# Reshaping an antibody against a LysR family regulator

Our target is a LysR family transcriptional regulator from Pseudomonadota, possibly just one domain of it: MKTLDLKIRLRCGDDIAIGPGKADLLAAIQEAGSISGAARLLGMSYRRAWLLVETMNRCFREPLVSTSAGGRHGGGTQLTATGEQVLKSYRDLCVRALAEIESHMGEITALLVT

Our starting binder is an antibody Fv: VH: QVQLQQSDAELVKPGASVKISCKASGYSSTTLFMHWVKQKPEQGLEWIGYIFTITGDTKYNEKFKGKATLTADKSSSTAYMQLNSLTSEDSAVYFCKMFSIDYWGQGTTLTVSS VL: DIVMTQSQKFMSTSLGNRVSVTCKASQNVGYRLAWFQQKPGQSPKTLIYSASKRDSGVPDRFTGSGSGTDFTLTINNVQSEDLAEYFCQQLSSSPRTFGGGTKLEIK

The two are predicted to dock like this:
């Protein structure tokens, strides 16, 4: 099966503000309720995940990820409303870009091995 | 374009099992978490759980533990939900849904009748 | 489980009017609330996420408000295509529970 692997990165100076890996991390944090749980789901170290979160939080006007104080799960981590908006907007952007590119790929895909 | 195609409607007898499929087409990174939802006309919508399609990790609503089993085949981009020990209470429309991007399958109607 | 209550099961209105659908959570869910529209025979479609943010392609006449336990979906200038059932869902804690729905009819 032929697939297009599209990777879009938005920069913030020398940093990447959002890209495929950071979007996946936001999605995993949303589902896992913690950075450590998200890191485990994605097979990355906690330190790596934390650094990616720190970078995203610097690149946007408001933090994308925050830590809740105390609670049933001991102060878990959640996306902020801005974080949910960034995740949703980024993935919508990728879907739109993919659809546009796919409509123009015919000449290249015809030349791929079967 | 991202699409979630579910298997056809099922008519089954009480006590049987059924396996409903949900095939994603398009952007592979958007299928990391596949959610399942049950809809009955008078009882509304119920979240069943999700599967992380890359690793097979699952999370279930306690109400559906033992009733539903979620699996995935990442090589075919297909998620599955098996429902066991069917009763008339399991008659419903079942949806698959991507998280982070609002794509729903078309629904699979299950009718459990003697 | 967090119980989501939509106290009005049915609402009736006229074209051009303003209508408000309410949703109450049994516990504080912060901003972790979505609104869905479902037309007969169709899959649900997200209208609002994070309590107040419109999903892509959703007209401005749909607005979400509230936080914590009390939430409102407001439809301004109701159009004929708004004939549907509207559901809220909390995403704060597992299981992610839905409201019972509100069916909007247009006279």
């Amino acid at each position: 099966m032929k697939t297009l692997d599209l990777k879009i990165r938005l920069r913030c100076g020398d940093d990447i503000a959002i890209g495929p890996g950071k979007a996946d991390l936001l999605a995993a944090i949303q589902e896992a309720g913690s950075i450590s749980g998200a890191a485990r789901l994605l097979g990355m170290s906690y330190r790596r995940a934390w650094l990616l979160v720190e970078t995203m939080n610097r690149c946007f006007r408001e933090p994308l990820v925050s830590t809740s104080a105390g609670g049933r799960h001991g102060g878990g981590t959640q996306l902020t409303a801005t974080g949910e908006q960034v995740l949703k907007s980024y993935r919508d952007l990728c879907v739109r870009a993919l659809a546009e590119i796919e409509s123009h790929m015919g000449e290249i895909t015809a030349l791929l091995v079967t | 374009q991202v699409q979630l195609q579910q298997s056809d409607a099922e008519l089954v007898k009480p006590g049987a099992s059924v396996k409903i499929s949900c095939k994603a087409s398009g952007y592979s990174s958007t299928t990391l978490f596949m959610h399942w939802v049950k809809q009955k006309p008078e009882q509304g919508l119920e979240w069943i759980g999700y599967i992380f399609t890359i690793t097979g990790d699952t999370k279930y609503n306690e109400k559906f533990k033992g009733k539903a089993t979620l699996t995935a085949d990442k090589s075919s981009s297909t998620a599955y939900m098996q429902l066991n020990s069917l009763t008339s209470e399991d008659s419903a429309v079942y949806f698959c849904k991507m998280f982070s991007i609002d794509y729903w399958g078309q629904g699979t109607t299950l009718t459990v009748s003697s | 489980d967090i119980v989501m209550t939509q106290s009005q099961k049915f609402m009736s209105t006229s074209l051009g009017n303003r209508v408000s659908v309410t949703c109450k959570a049994s516990q504080n869910v912060g901003y972790r609330l979505a609104w869905f529209q479902q037309k007969p025979g169709q899959s649900p479609k997200t209208l609002i996420y994070s309590a107040s943010k419109r999903d892509s392609g959703v007209p401005d006449r749909f607005t979400g408000s509230g936080s914590g336990t009390d939430f409102t979906l407001t439809i301004n200038n109701v159009q004929s295509e708004d004939l549907a059932e509207y559901f809220c869902q909390q995403l704060s804690s597992s299981p992610r529970t839905f409201g019972g729905g509100t069916k909007l009819e247009i006279k």

The site is mostly helical. On one side, target E31 sits among A27, A28, L41 and L42. On the other, E84, Q85, K88 and R91 form a polar face, with Q78 and L79 on a nearby strand. Binder residues are marked heavy or light and numbered sequentially along each chain; all others are the target's.

Every structure and binding outcome here is predicted rather than measured. We compare each mutant with the reference, the best design so far.

## 1. Heavy G26D/Y50G

We begin with heavy G26, which grazes target L98, and heavy Y50, which rests against E31. With G26D/Y50G, the modelled interface deteriorates. Neither new residue holds a contact, although heavy K59 gains a hydrogen bond to the E31 backbone. Glycine may leave a gap where the ring was.

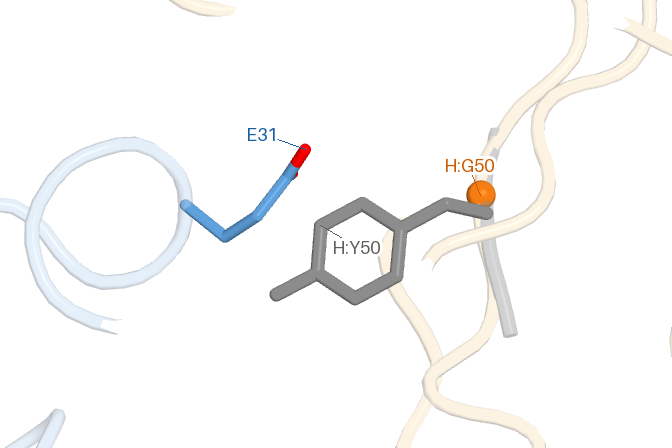
Heavy Y50G beside target E31, with the old side chain gray, the new residue orange and the target blue. The close-ups each come from a single predicted structure, whose polar contacts are dashed; some don't hold up in repeat predictions, and the text doesn't count them.

## 2. Heavy F33H/I101Q

Heavy F33 lies across target A27, A28, E31 and L41, while heavy I101 leans on R91. After F33H/I101Q, the model finds binding far less likely and offers no reliable pose. Both substitutions make hydrophobic contacts more polar, but we cannot separate their effects.

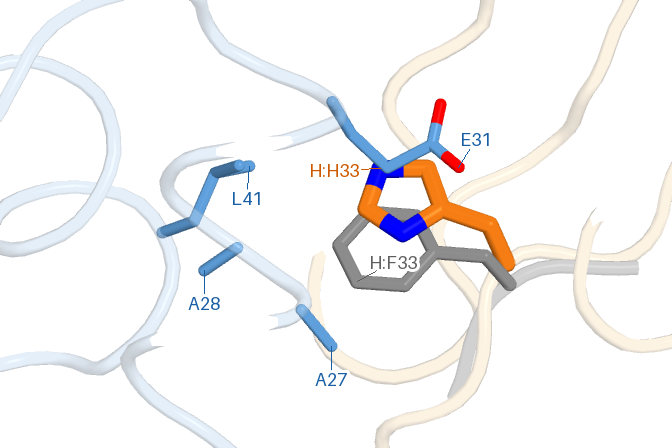
Heavy F33H, laid onto the earlier pose, with target A27, A28, E31 and L41.

## 3. Heavy F33S/T55R

Now heavy F33 loses its ring, and heavy T55, at the edge of target L41, becomes arginine. The modelled interface holds about level. The serine hydrogen-bonds to E31, and the arginine reaches L41, G43 and the R40 backbone. Heavy F52 picks up A28 and E31, perhaps covering for the missing ring.

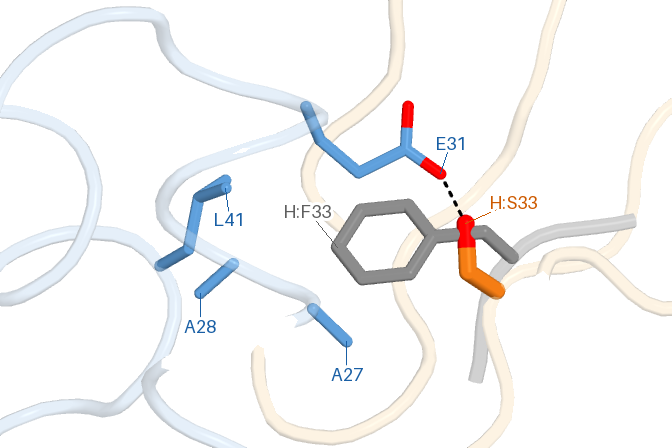
Heavy F33S with target A27, A28, E31 and L41.

## 4. Heavy F52V, light R32F

Heavy F52V shrinks a ring lying on target L41, and light R32F removes a salt bridge to E84. The modelled interface deteriorates sharply, leaving no dependable pose. Lost packing, lost charge pairing or both could be responsible.

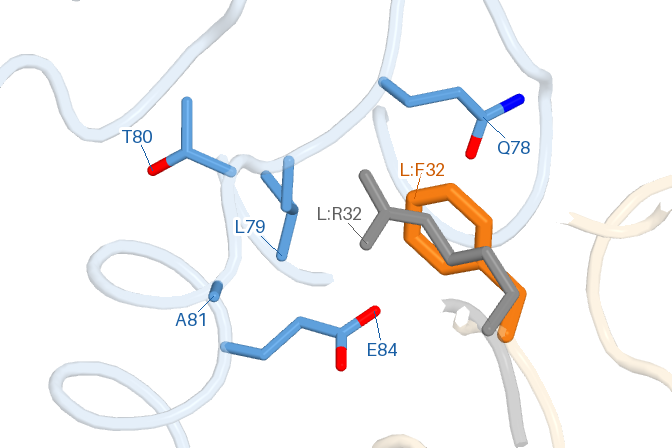
Light R32F with target Q78, L79, T80, A81 and E84.

## 5. Heavy S29R/I101L, light Y49L/D55L

Heavy S29 has no lasting contact, and heavy I101 meets target R91. Light Y49 covers Q85 and K88, and light D55 forms a salt bridge with K88. With arginine at the first position and leucine at the others, binding is far less likely, by the model. No trustworthy pose emerges, so the cause stays open.

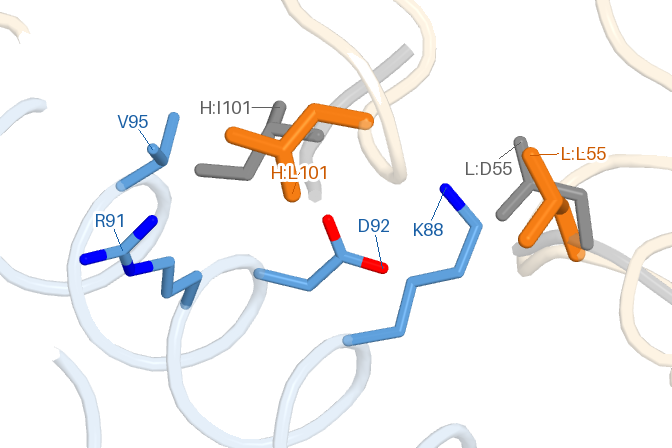
Heavy I101L and light D55L, laid onto the earlier pose, with target K88, R91, D92 and V95.

## 6. Heavy Y27R/Y50R

Here arginines replace heavy Y27, which brushes target L98, and heavy Y50, against E31. Predicted binding is essentially unchanged. Heavy R27 settles on L98 and heavy R50 forms a salt bridge with E31, while heavy V2 loses V95. A long, positive side chain seems an acceptable substitute for the ring beside E31.

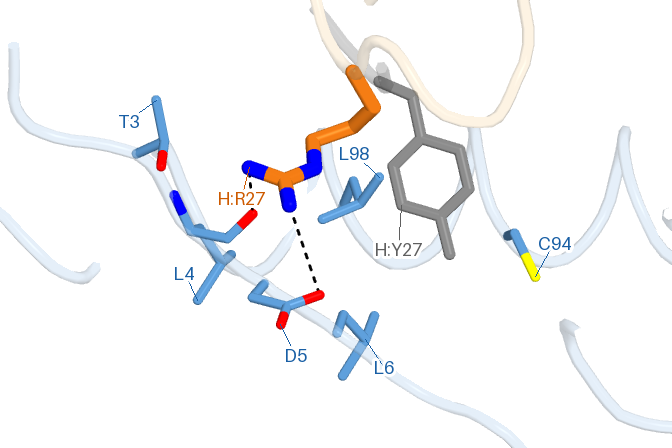
Heavy Y27R with target T3, L4, D5, L6, C94 and L98.

## 7. Heavy Y50W/Y103T, light Y49I/D55S

These substitutions alter heavy Y50 on target E31, heavy Y103 at the fringe of V95, light Y49 on Q85 and K88, and light D55, the charge partner of K88. The modelled interface comes out about even.

Heavy W50 spans E31 and L41, while light I49 and heavy D102 lie against K88. That added packing may offset the lost salt bridge and a lost hydrogen bond from light K53 to Q85.

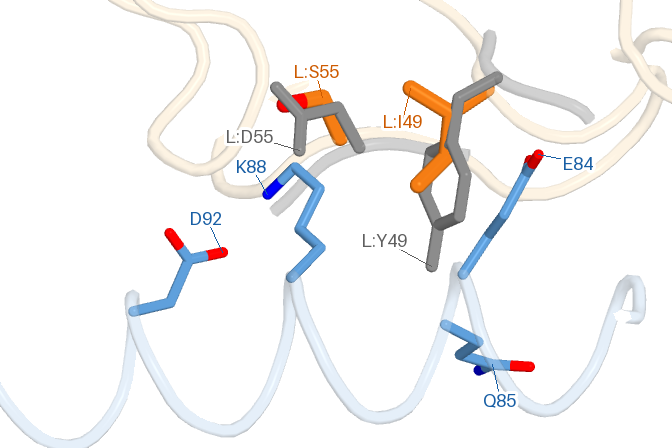
Light Y49I/D55S with target E84, Q85, K88 and D92.

## 8. Heavy F52D/I101V

F52D puts a charge where heavy F52 meets target L41, and I101V shortens the heavy residue against R91. The model makes this mutant much less likely to bind and cannot place it with confidence. Aspartate is a poor chemical match for leucine, though the valine may matter too.

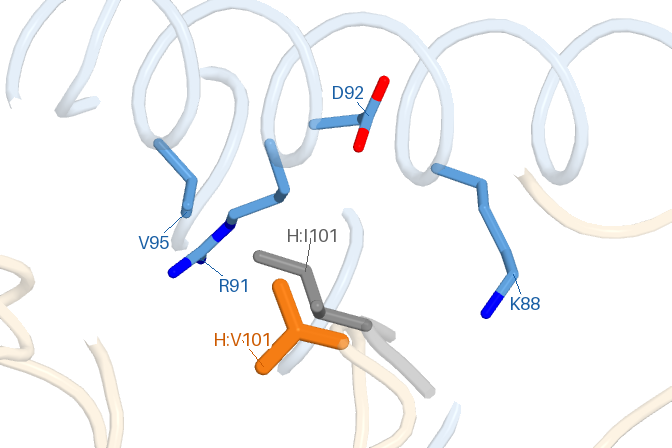
Heavy I101V with target K88, R91, D92 and V95.

## 9. Heavy S29G/F52P/I101R, light Y49F

We change heavy S29, which has no stable contact, heavy F52 on target L41, heavy I101 on R91, and light Y49 on Q85 and K88. The modelled interface deteriorates.

The pose shifts, and the proline only skims L41. Heavy R101 pairs with E84 but sits near the like-charged R91, and hydrogen bonds from heavy S100 to R91 and light S50 to E84 disappear. The new salt bridge apparently cannot pay for the disruption.

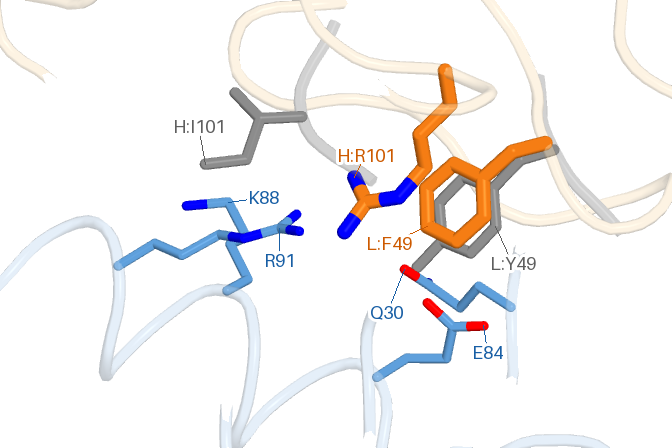
Heavy I101R and light Y49F, with the old binder laid onto the new pose, beside target Q30, E84, K88 and R91.

## 10. Heavy F33L/K59G/S100F, light R32K

Heavy F33 covers the patch around target E31, which heavy K59 just reaches. Heavy S100 touches L87 and hydrogen-bonds to R91, and light R32 pairs with E84. With all of them replaced, the mutant is less likely to bind, by the model.

Heavy L33 keeps only E31. Heavy F100 meets Q30, E84 and L87 but gives up R91. Light K32 retains the salt bridge and adds Q78 and the L79 backbone, so the cost plausibly lies in the heavy chain.

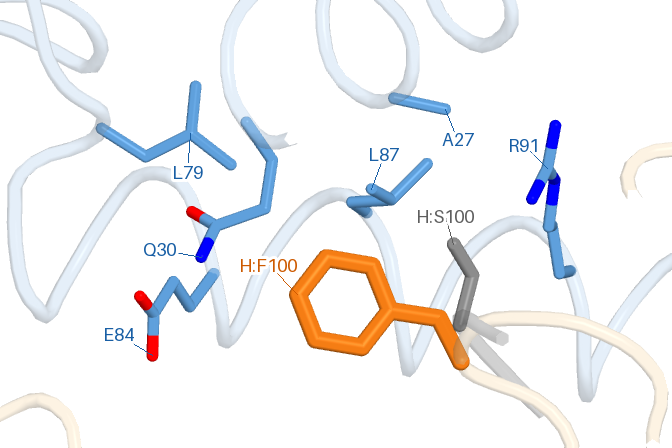
Heavy S100F with target A27, Q30, L79, E84, L87 and R91.

## 11. Heavy T55F, light Y49Q

Heavy T55F adds bulk at a glancing contact with target L41, and light Y49Q takes the ring off Q85 and K88. Predicted binding falls steeply, with no credible pose. Glutamine may cover K88 poorly, or phenylalanine may crowd its surroundings.

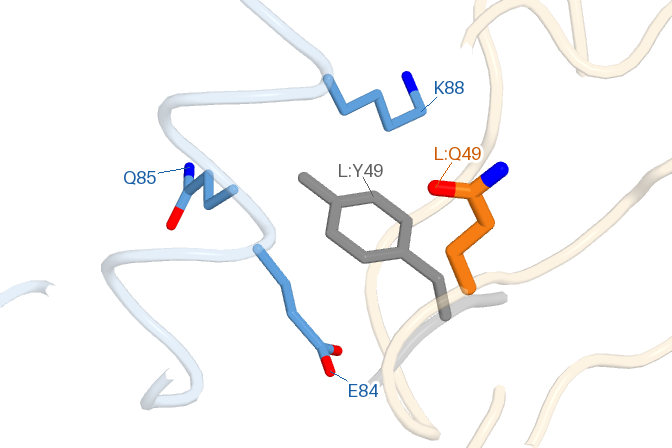
Light Y49Q with target E84, Q85 and K88.

## 12. Heavy Y27F/L32Q/D57G/Y103P

Heavy D57 rests on target L41. The other contacts are faint: heavy Y27 with L98, heavy L32 with D24 and R91, and heavy Y103 with V95. The modelled interface deteriorates badly, and no pose is convincing. Such modest contacts hardly explain it; proline and glycine might disturb the loops themselves.

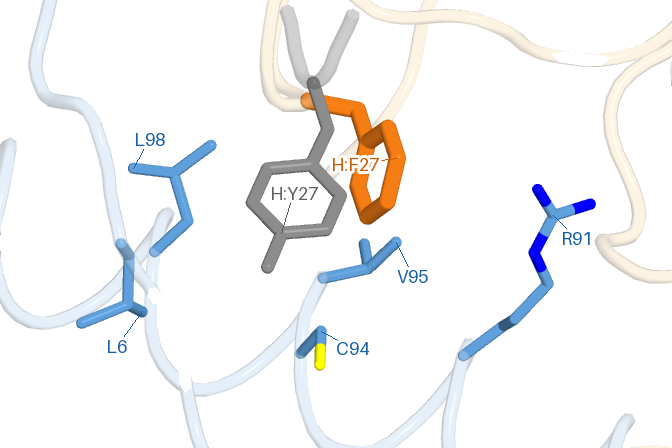
Heavy Y27F with target L6, R91, C94, V95 and L98.

## 13. Light R32K/L91S

We return to light R32, the partner of target E84, along with light L91, which makes no sustained contact. With R32K/L91S, the modelled interface improves, and this mutant becomes the reference.

The lysine keeps the salt bridge, lies against Q78 and E84, and hydrogen-bonds to the L79 backbone. It seems to suit this corner between strand and helix. Still, it also appeared in the poorer mutant 10, and light S91, though out of contact, could help indirectly.

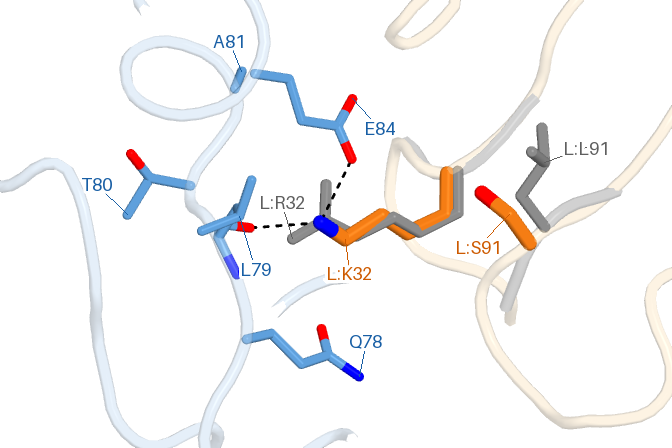
Light R32K/L91S with target Q78, L79, T80, A81 and E84.

## 14. Heavy D102F, light V29I/K53L/S94H

Heavy D102 only grazes target K88. Light K53 touches A81 and hydrogen-bonds to Q85, while light V29 and S94 have no regular partner. This mutant is more likely to bind, by the model, so we carry all its substitutions into the reference.

Heavy F102 lies against K88, and light H94 hydrogen-bonds to both side chain and backbone of E31. Light L53 still touches Q85, and light I29 stays out of contact. Light S56 switches from target R96 to D92, and light R96 gains the Q30 backbone. Added packing and hydrogen bonding probably help, but no substitution is isolated.

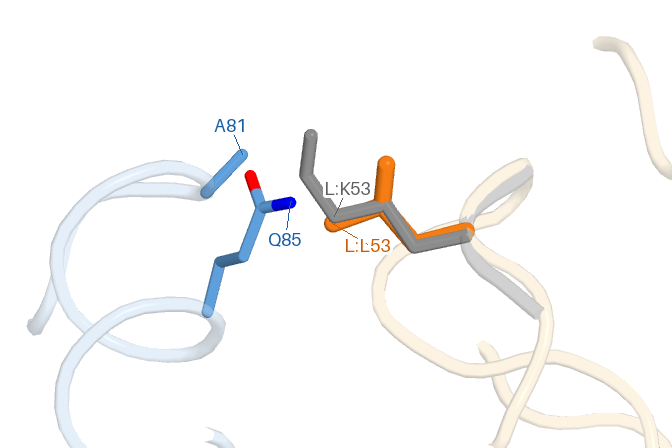
Light K53L with target A81 and Q85.

## 15. Heavy S100E, light Y49S

In the current reference, heavy S100 brushes target Q30 and R91, and light Y49 spreads over E84, Q85 and K88. With glutamate and serine in their places, the modelled interface deteriorates. The glutamate sits near the negative E31, and the serine scarcely reaches K88. Repulsion and lost coverage are both plausible causes.

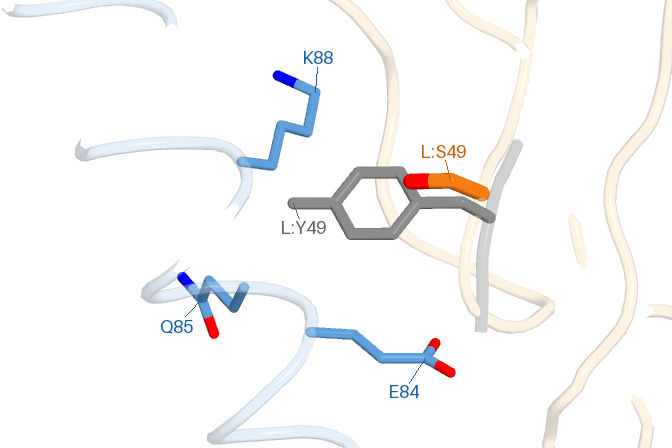
Light Y49S with target E84, Q85 and K88.

## 16. Heavy F52L/D57A/F102D, light L53K

Heavy F52, on target L41 and L42, and heavy D57, on L41, both shrink. Heavy F102 on K88 and light L53 on Q85 revert to their starting residues. The model rates binding as less likely. The hydrogen bond to Q85 returns, but heavy L52 loses L42, and heavy A57 and D102 keep only faint contacts. Thinner packing may outweigh the recovered bond.

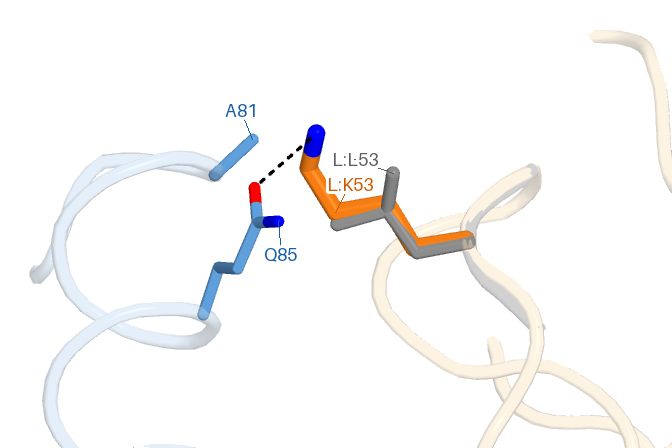
Light L53K with target A81 and Q85.

## 17. Heavy T31S/L32Y

Heavy T31 has no persistent contact, and heavy L32 rests on target D24. With T31S/L32Y, the modelled interface is much the same, and we keep the reference. The serine hydrogen-bonds to D24 while the tyrosine loses touch with it, which looks like an even trade.

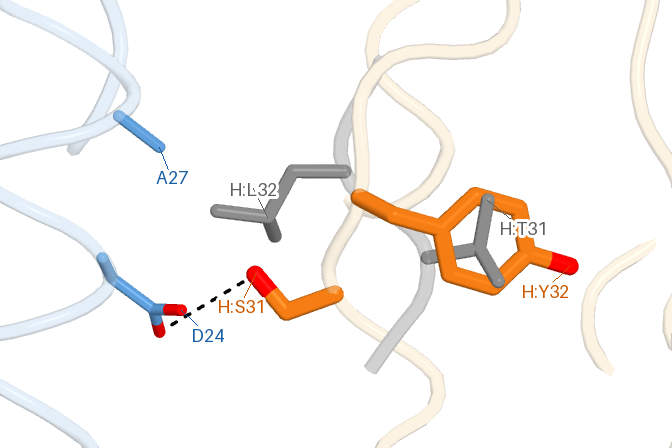
Heavy T31S/L32Y with target D24 and A27.

## 18. Heavy L32F/Y50N/F99L/Y103I

Heavy L32 meets target D24, heavy Y50 meets E31, heavy F99 meets R91, and heavy Y103 skims V95. Replacing them makes binding less likely, by the model. The asparagine hydrogen-bonds to E31, but heavy L99 only brushes Q30 and E31, and the other new residues lose contact. The hydrogen bond seems too little to replace that packing.

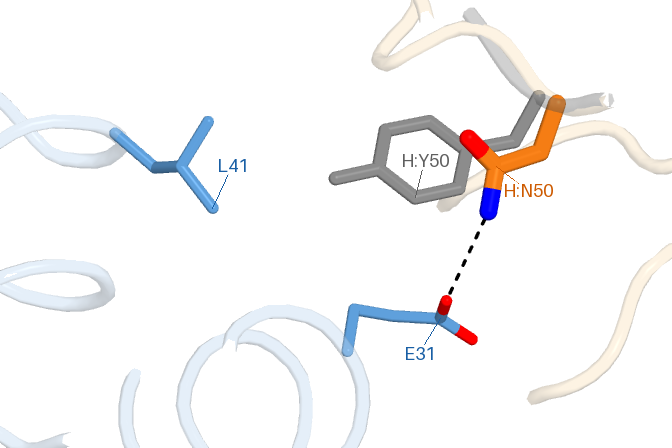
Heavy Y50N with target E31 and L41.

## What the target wants

The best design is mutant 14, carrying heavy D102F and light V29I/R32K/K53L/L91S/S94H: VH: QVQLQQSDAELVKPGASVKISCKASGYSSTTLFMHWVKQKPEQGLEWIGYIFTITGDTKYNEKFKGKATLTADKSSSTAYMQLNSLTSEDSAVYFCKMFSIFYWGQGTTLTVSS VL: DIVMTQSQKFMSTSLGNRVSVTCKASQNIGYKLAWFQQKPGQSPKTLIYSASLRDSGVPDRFTGSGSGTDFTLTINNVQSEDLAEYFCQQSSSHPRTFGGGTKLEIK

Its predicted interface is confident, and by the model it is far more likely to bind than the starting antibody.

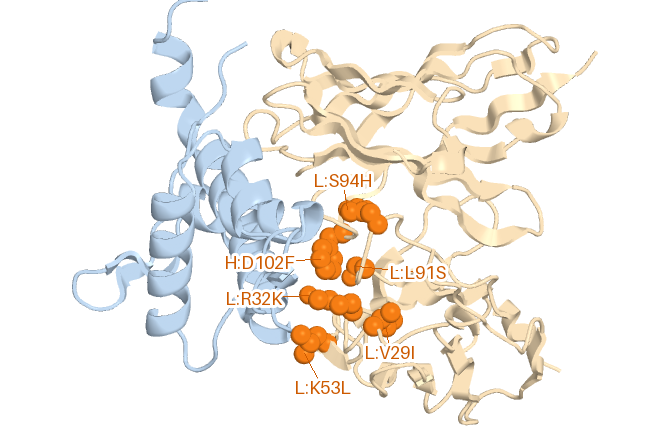
The final complex, with the target pale blue, the binder pale orange and side chains that differ from the start as orange spheres.

Because substitutions always come in groups, we read these lessons as tendencies. Around target L41 and L42, the predictions favor aromatic cover from heavy F52 and F33, although serine at heavy 33 is tolerated alongside heavy T55R. For E31, they favor hydrogen-bonding and positive partners, namely heavy H35 and light H94 and R96, with a large side chain at heavy 50: tyrosine, tryptophan or arginine.

On the polar face, they favor lysine at light 32, joining target E84 to the nearby strand. Target K88 is well served by rings along its hydrocarbon stem, from light Y49 and heavy F102. Its salt bridge to light D55 appears negotiable.

The predictions discourage replacing heavy F52 or I101, since every mutant that does so fares worse. They also lean against small residues at heavy 50, bulk or negative charge at heavy 100, and small or polar replacements for light Y49. Above all, they favor adding polar contacts while keeping the packing around them.